# Fitting a minibinder to a strand surface of a Chloroflexota protein

Let's begin with a phenylalanine. It sits on a strand of our target, a cyclic nucleotide-binding domain-containing protein from unclassified Chloroflexota, and offers its aromatic ring on a surface shared with arginine and lysine. Facing it is a minibinder of 87 residues.

Here is the target: MNLNTYGDYARGVFFLLSGRARVESHTLAVYTVNQTVGITRGELVFHSGHVLRVFEQVDFVARLIRKYSYELIYGGETQWWYDSMPHPNVPELQSTHPHHKHVPPDIKHHRIPAPEMSFTRPNLPFLIEEVERLAR

And here is the starting binder: GLKEKVEELEEELKELEREYKEKKAEEGDEDKPPPDHPLDIIELYLQDIEQLIRQGQDPNVSPEELEAIIQQMRKKVANIRKLFKEL

Predicted starting complex, target first:
């Protein structure tokens, strides 16, 4: 999966999904807002009942992900989420700034570094594998 | 005419920008999970509509180009209004 063009990116997203036996269905939409920016938005439903909600904004001129949010839901409850909202005044997050993960307890305020996230590499393959490990 | 339709869309843009600012202020900078990011997508559409208005105000734009610009703006306005309903 690469970010060189919208077409290459969109094909990469759907190719990734077609190879996943534990993904039951999805509602992912991949589309452009304008000539520079694309969006991937929707949900992956795993056979286990896990749901991964995906938002990803891509800049095809800069060839990077501008921002993202990935939330895991199971049994109607958020298990964790990753996002790229900057928190520059939080020393504990500086090592992977602005990438971070929300984890229990107090999931809304409990943020940890997220070294697995990137603006220049695909995130979805890692996320699907992480959910598949939980979905055993 | 076509220029009048562009003026109508410019007024609609001002209304949508006001609604965006109100919703953005309600959200603040803190602690909401952003699973859909509808406000982020709305912002991108608003920026693009503003650029389309400027293209439609070019005195050298052909009637065919202006018609296409108006259709693009209307589609993006409809998408913004749909996204506001998700909030």
């Amino acid at each position: 999966m690469n970010l060189n063009t919208y077409g290459d990116y969109a094909r990469g997203v759907f190719f990734l999904l077609s190879g996943r036996a534990r993904v039951e269905s999805h509602t992912l939409a991949v589309y452009t807002v304008n000539q520079t920016v694309g969006i991937t938005r929707g949900e992956l439903v795993f056979h286990s009942g896990h749901v991964l909600r995906v938002f990803e904004q891509v800049d095809f001129v800069a060839r990077l992900i501008r921002k993202y949010s990935y939330e895991l839901i199971y049994g109607g409850e958020t298990q964790w989420w990753y996002d790229s909202m900057p928190h520059p005044n939080v020393p504990e997050l500086q090592s992977t700034h602005p990438h971070h993960k929300h984890v229990p307890p107090d999931i809304k305020h409990h943020r940890i570094p997220a070294p697995e996230m990137s603006f220049t590499r695909p995130n979805l393959p890692f996320l699907i594998e992480e959910v598949e490990r939980l979905a055993r | 005419g076509l220029k009048e339709k562009v003026e109508e869309l410019e007024e609609e843009l001002k209304e949508l920008e006001r609604e965006y600012k109100e919703k953005k202020a309600e959200e603040g900078d803190e602690d909401k999970p952003p699973p859909d990011h509808p406000l982020d997508i709305i912002e991108l559409y608003l920026q693009d509509i503003e650029q389309l208005i400027r293209q439609g105000q070019d005195p050298n734009v052909s009637p065919e180009e202006l018609e296409a610009i108006i259709q693009q703006m209307r589609k993006k306005v409809a998408n913004i209004r749909k996204l506001f309903k998700e909030l």

Every structure and every change in binding we discuss comes from a computer's prediction of the interface, with nothing measured at the bench.

That phenylalanine is the target's Phe55, and the binder's second helix covers it with His37 and Ile41. On the same helix, Asp40 pairs with target Lys67, while Leu44 and Tyr45 meet target Val33. The preceding loop reaches toward target Trp81 and several basic residues, and the third helix adds polar contacts through Lys76 and Glu86.

A script picks the mutations. We compare each mutant with the best design so far, which I call the parent. Mutated residues always belong to the binder.

## The second helix and its approach loop

Our first mutant combines Asp36 to Glu, Asp48 to Gln and Leu83 to Val. It comes out far behind in the prediction. In the parent, loop residue Asp36 forms salt bridges with target Arg41 and Arg53, while the other two positions only graze the target. Glutamate keeps the charge but carries it farther out, which might spoil that pairing. The mutant cannot be placed reliably, however, so we can't single out a cause.

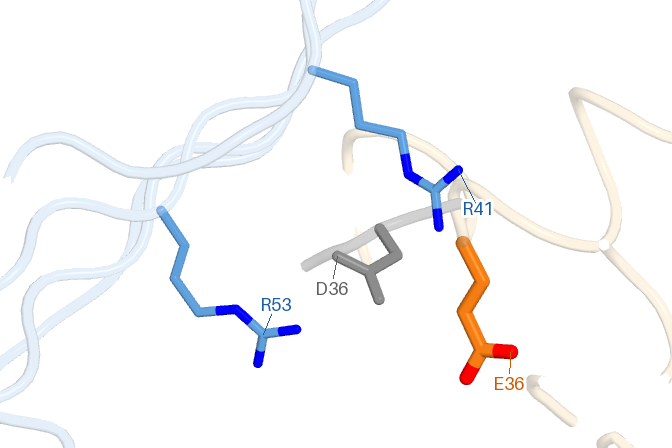
Asp36 to Glu, laid onto the parent's pose near target Arg41 and Arg53, with the old side chain gray, the new one orange and target residues blue. Each close-up shows one of several predicted models, with close polar atoms joined by dashes; only those that persist from model to model count as bonds in the text.

Next we have Asp40 to Asn with Ile41 to Thr, and predicted affinity falls steeply. Asparagine lacks the charge that pairs Asp40 with target Lys67. Threonine is smaller and more polar than the isoleucine lying against target Ile39, Arg41 and Phe55. No dependable complex emerges, and either loss could be responsible.

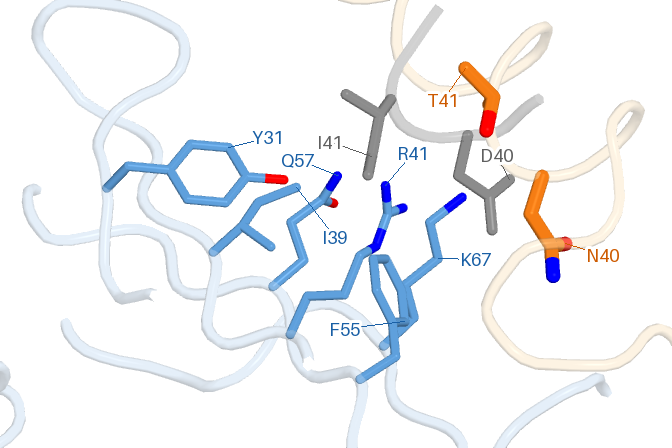
Asp40 to Asn and Ile41 to Thr, with target Ile39, Arg41, Phe55 and Lys67.

Now take Pro34 to Arg, Pro35 to Asp and Leu44 to Gln. This mutant ranks far worse, and its position on the target is unresolved. The parent's prolines rest on target Trp81 and Arg53, respectively, and Leu44 sits against target Val33 and Gln57. Proline restricts the backbone, so we may be loosening the loop while also making a greasy contact polar.

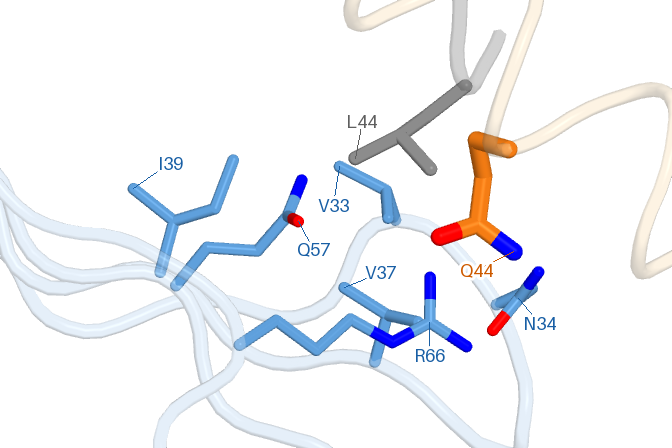
Leu44 to Gln among target Val33, Val37, Ile39 and Gln57.

With Asp48 to Ser alone, predicted affinity rises. Both side chains merely brush target Val33 and Asn34 from the second helix, so the contacts don't explain the gain. Perhaps a small neutral group is easier than a carboxylate to shield partly from water at the rim. We carry Ser48 forward in a new parent.

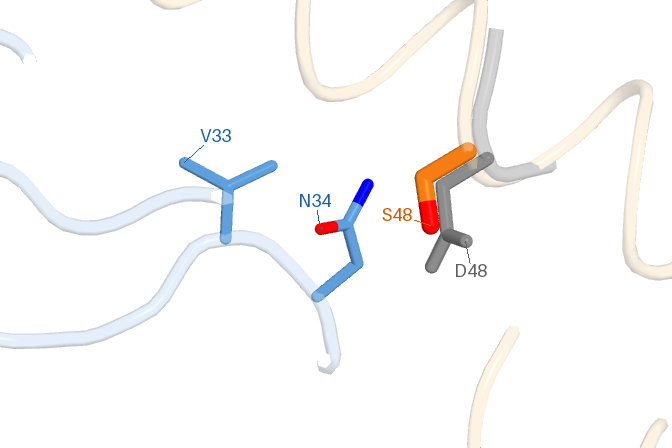
Asp48 to Ser beside target Val33 and Asn34.

From there, Ser48 to Asn with Lys76 to Met is expected to give a much weaker binder. The parent's Lys76 reaches from the third helix to hydrogen-bond with the backbone of target Val33, which methionine's side chain cannot do. Asparagine also adds bulk at the lightly touching position 48. With no trustworthy structure, both explanations stay open.

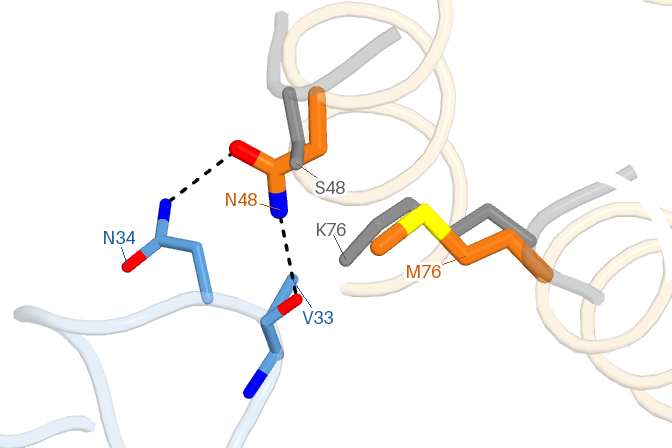
Ser48 to Asn and Lys76 to Met, near target Val33 and Asn34.

## Around the target's Lys67 and Phe55

What about Asp40 to Trp by itself? Predicted affinity falls sharply, and no clear binding arrangement remains. Here we can assign the effect to one mutation. A large neutral ring replaces the salt bridge to target Lys67, though we can't tell whether lost charge or added bulk matters more.

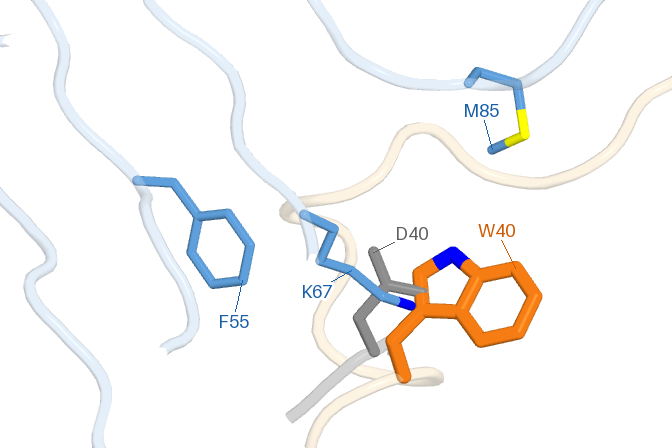
Asp40 to Trp, with target Phe55, Lys67 and Met85.

The combination of Pro35 to Arg, Ile41 to Gln and Tyr45 to Leu ranks much worse. In this parent, Pro35 lies along target Ser69, Tyr70 and Glu71, Ile41 covers the target's Phe55 patch, and Tyr45 meets target Val33. The mutant's own contacts are uncertain. A polar amide at position 41 is a plausible liability, but the loop and the aromatic contact change too.

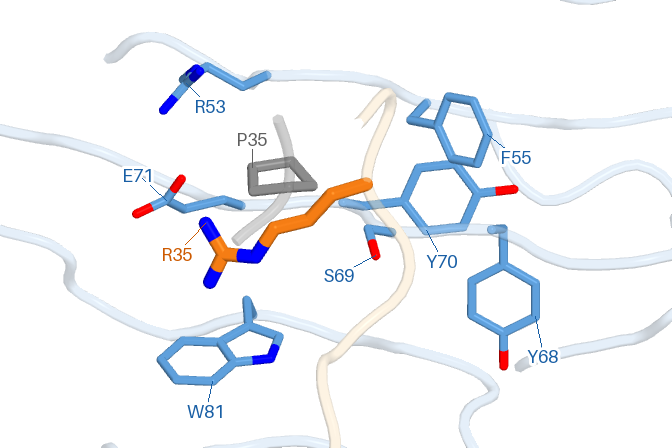
Pro35 to Arg, laid onto the parent's pose near target Ser69, Tyr70, Glu71 and Trp81.

Pro35 to Ser, Asp40 to Ser and Ile41 to Met together come out far behind in the prediction. The serines remove a rigid ring beside target Ser69 and the charge facing target Lys67. Methionine stays hydrophobic, but it is more flexible than the isoleucine on target Phe55. The complex is too uncertain to inspect, and we haven't learned whether methionine alone would be tolerated.

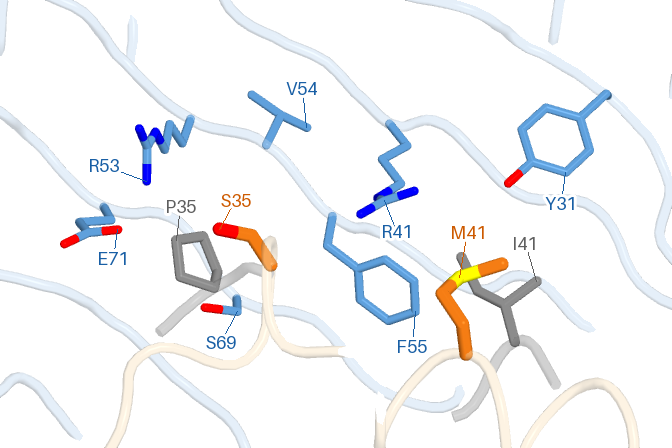
Pro35 to Ser and Ile41 to Met, with target Arg41, Phe55, Ser69 and Glu71.

Pair Asp31 to Thr with Asp40 to Phe, and we expect a far weaker binder. The parent's Asp31 leans on target Lys108 from the loop; for the mutant, we get no credible placement. As with tryptophan, a ring replaces the acid facing target Lys67. That makes position 40 my main suspect, although threonine may contribute.

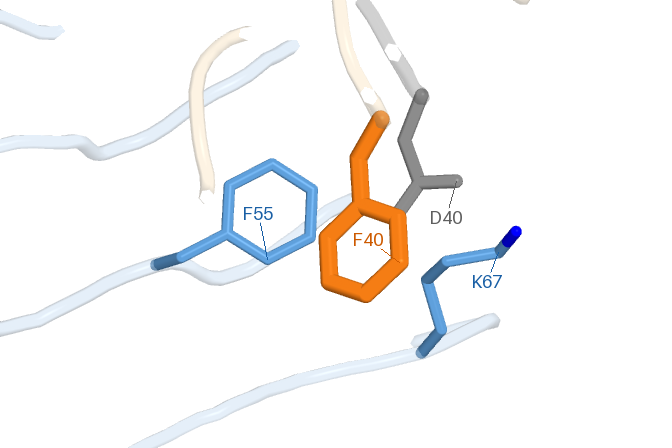
Asp40 to Phe beside target Phe55 and Lys67.

## The target's Val33 patch

Moving along the helix, Leu44 to Gln with Ser48 to Trp ranks far worse and leaves the docking unsettled. Glutamine puts a polar group where leucine meets target Val33 and Gln57. One turn away, tryptophan may crowd the edge that serine only skims, at target Val33 and Asn34.

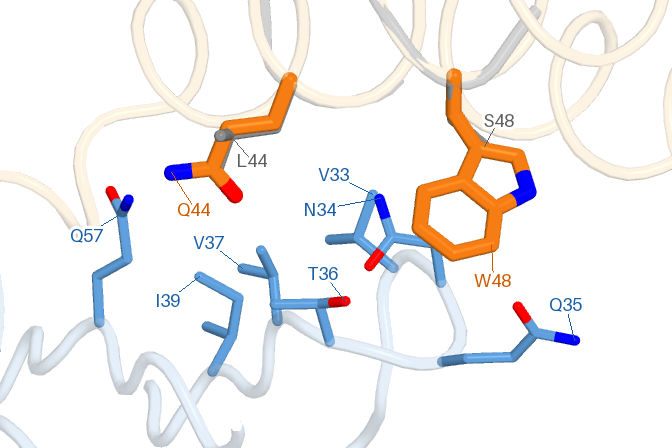
Leu44 to Gln and Ser48 to Trp, laid onto the parent's pose near target Val33, Asn34 and Gln57.

Leu44 to Thr, on its own, comes out behind in the prediction. Threonine still touches target Val33, picks up target Val37, and now hydrogen-bonds to target Gln57. Elsewhere, the binder's Pro35 loses contact with target Ser69. Notice that a new hydrogen bond need not be a net gain: leucine's larger nonpolar surface is probably worth more here.

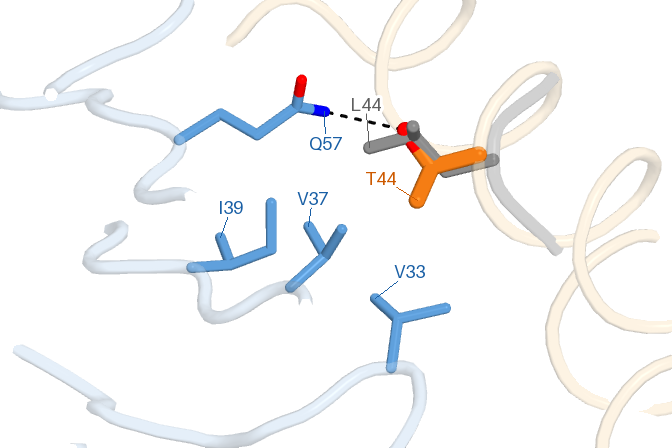
Leu44 to Thr among target Val33, Val37, Ile39 and Gln57.

Now consider Asp31 to Pro, Tyr45 to Phe and Lys82 to Ala. This mutant is expected to be a stronger binder. Without its hydroxyl, the ring at 45 keeps target Val33 and also meets target Tyr31. Where Asp31 rested on target Lys108, proline only grazes Lys108 and Arg111, and position 82, on the third helix, has no lasting contact either way. The binder's Pro35 also leaves target Ser69 and Glu71, and its Asp36 loses the bridge to target Arg53.

Aromatic packing, a stiffer loop or less positive charge could each help, and we can't separate them. All three mutations enter the parent.

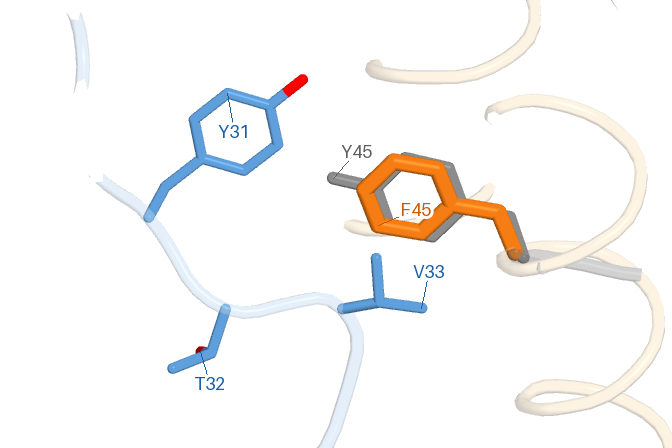
Tyr45 to Phe, with target Tyr31, Thr32 and Val33.

## Where the loop joins the second helix

With Gly28 to Asp, His37 to Phe and Phe45 to Tyr, predicted affinity falls. Phenylalanine at 37 touches target Phe55 and Ser69, just as histidine does, and loop position 28 makes no steady contact before or after. Tyrosine at 45 keeps target Val33 but gives up target Tyr31. That is the visible loss, yet the cost could equally lie in the fit at 37 or in replacing a flexible glycine.

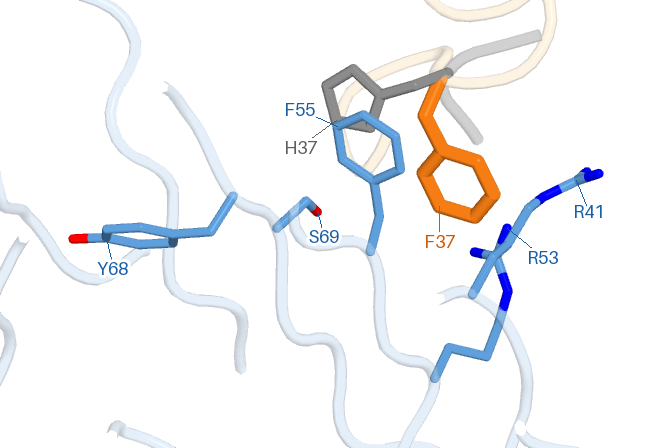
His37 to Phe near target Arg41, Phe55 and Ser69.

Pro33 to His with His37 to Ile comes out ahead in the prediction. Loop position 33 trades target Lys108 for target Trp81, whose broad ring is a reasonable partner for histidine. Isoleucine at 37 keeps target Phe55 and exchanges target Ser69 for Arg41, so it may extend the nonpolar surface of the binder's Ile41, one turn away. Either mutation could supply the gain, and the parent takes on both.

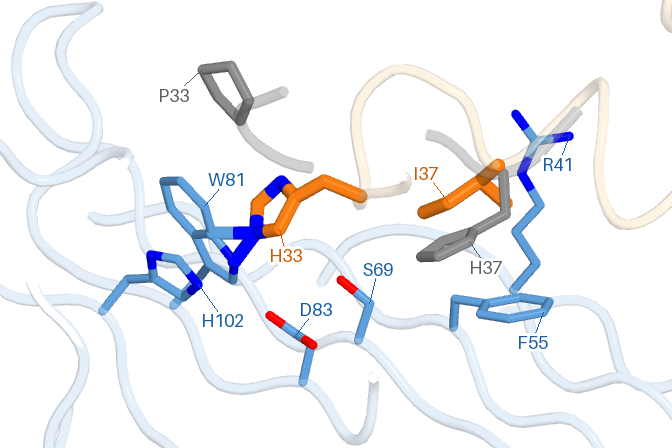
Pro33 to His and His37 to Ile, with the old binder laid onto the new pose near target Arg41, Phe55, Ser69 and Trp81.

## The helix beside the target's Tyr31, Val33 and Asn34

Gln51 to Asn leaves predicted affinity about level. Glutamine just reaches target Asn34, and the shorter amide has no persistent contact, which suggests that this touch contributes little. The parent keeps Gln51.

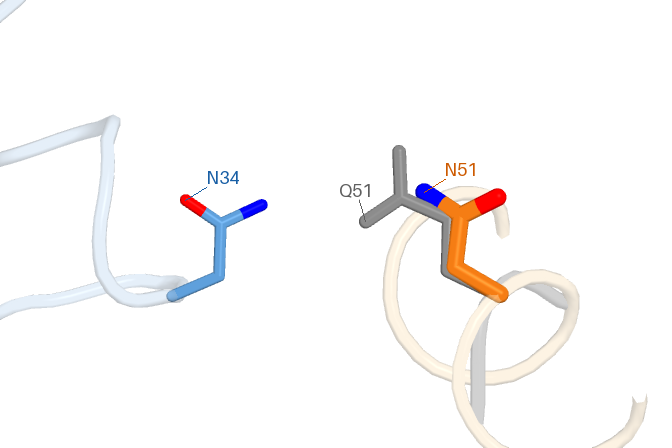
Gln51 to Asn beside target Asn34.

A mutant carrying Glu30 to Trp and Leu44 to Tyr ranks far worse, with no convincing fit to the target. Glu30 is a loop residue without a regular target partner, whereas Leu44 nestles against target Val33 and Gln57. I infer that tyrosine may be too bulky there, although tryptophan could also disturb the loop.

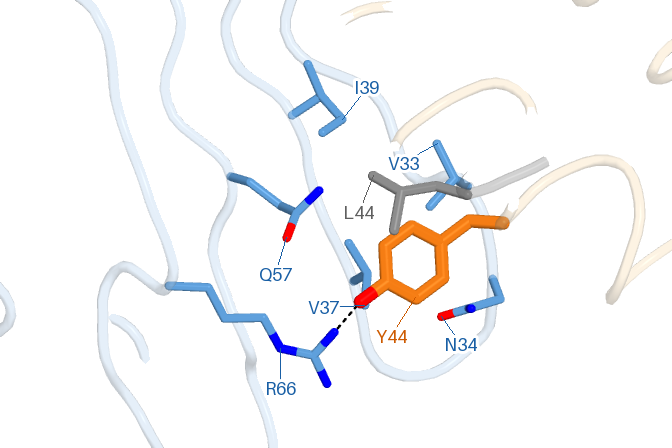
Leu44 to Tyr among target Val33, Val37, Ile39 and Gln57.

For Pro38 to Gly, Leu44 to Phe and Phe45 to Tyr, predicted affinity falls a long way. The parent's Pro38 hardly reaches target Arg41, but it may help shape the start of the helix. The other mutations alter both side chains lying on target Val33. We have no reliable geometry to examine, though the result is consistent with a ring fitting poorly at 44.

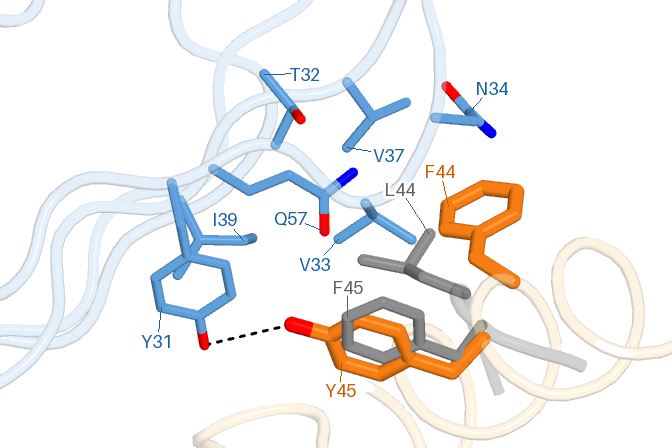
Leu44 to Phe and Phe45 to Tyr, with target Tyr31, Val33, Val37 and Gln57.

Glu30 to His with Phe45 to Tyr ranks about the same as the parent, which we keep. Position 30 remains without a steady partner, and tyrosine again loses target Tyr31. Meanwhile, the binder's Leu44 gains target Val37, and its His33 leaves target Trp81. These shifts may offset one another, and they caution us against treating either lost contact as essential.

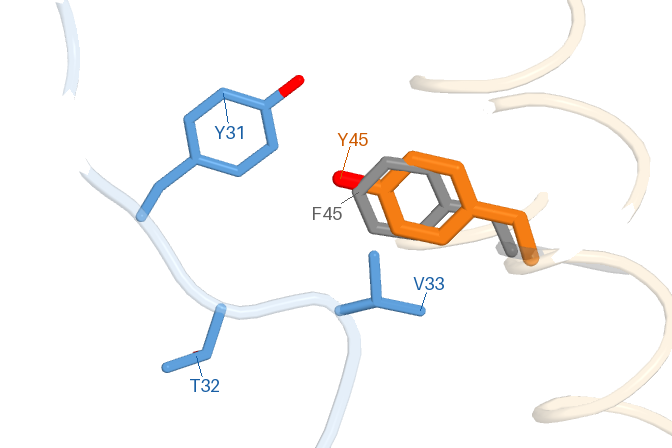
Phe45 to Tyr beside target Tyr31, Thr32 and Val33.

## The whole interface

Our best design carries Asp31 to Pro, Pro33 to His, His37 to Ile, Tyr45 to Phe, Asp48 to Ser and Lys82 to Ala. It comes out far ahead of the start in the prediction, with a confidently modelled interface.

Here is its sequence: GLKEKVEELEEELKELEREYKEKKAEEGDEPKHPPDIPLDIIELFLQSIEQLIRQGQDPNVSPEELEAIIQQMRKKVANIRALFKEL

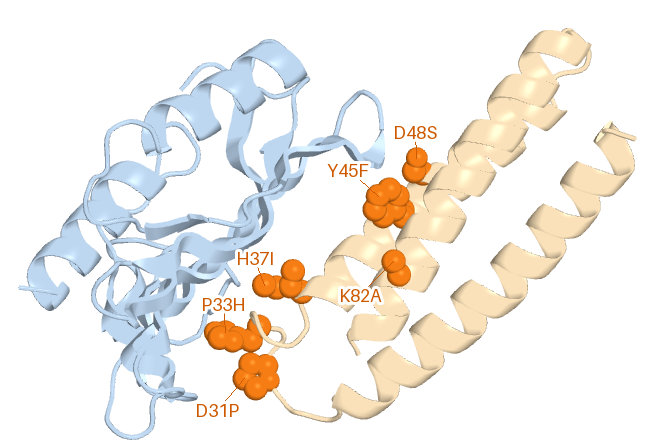
The whole final complex, with the target pale blue, the binder pale orange and side chains that differ from the start as orange spheres.

So what does this target want? The predictions favor a nonpolar helix face, with the binder's Ile37 and Ile41 against target Phe55 and Arg41, and its Leu44 against target Val33 and Gln57. At binder position 45, phenylalanine reaches both Tyr31 and Val33 of the target, although tyrosine can be tolerated. Beside that face, they favor aspartate at 40 for target Lys67, and small, neutral serine over aspartate at 48.

Around the edges, the binder's His33 and Pro34 rest on target Trp81, its Lys76 hydrogen-bonds to the backbone of target Val33, and its Glu86 pairs with target Arg41. None of those contributions is tested alone.

The clearest things to avoid are tryptophan at binder position 40 and threonine at 44. With less certainty, because the mutations come in groups, the predictions also disfavor other neutral residues at 40, polar ones at 41, glutamine or aromatic rings at 44, and replacing the loop prolines at 34 and 35.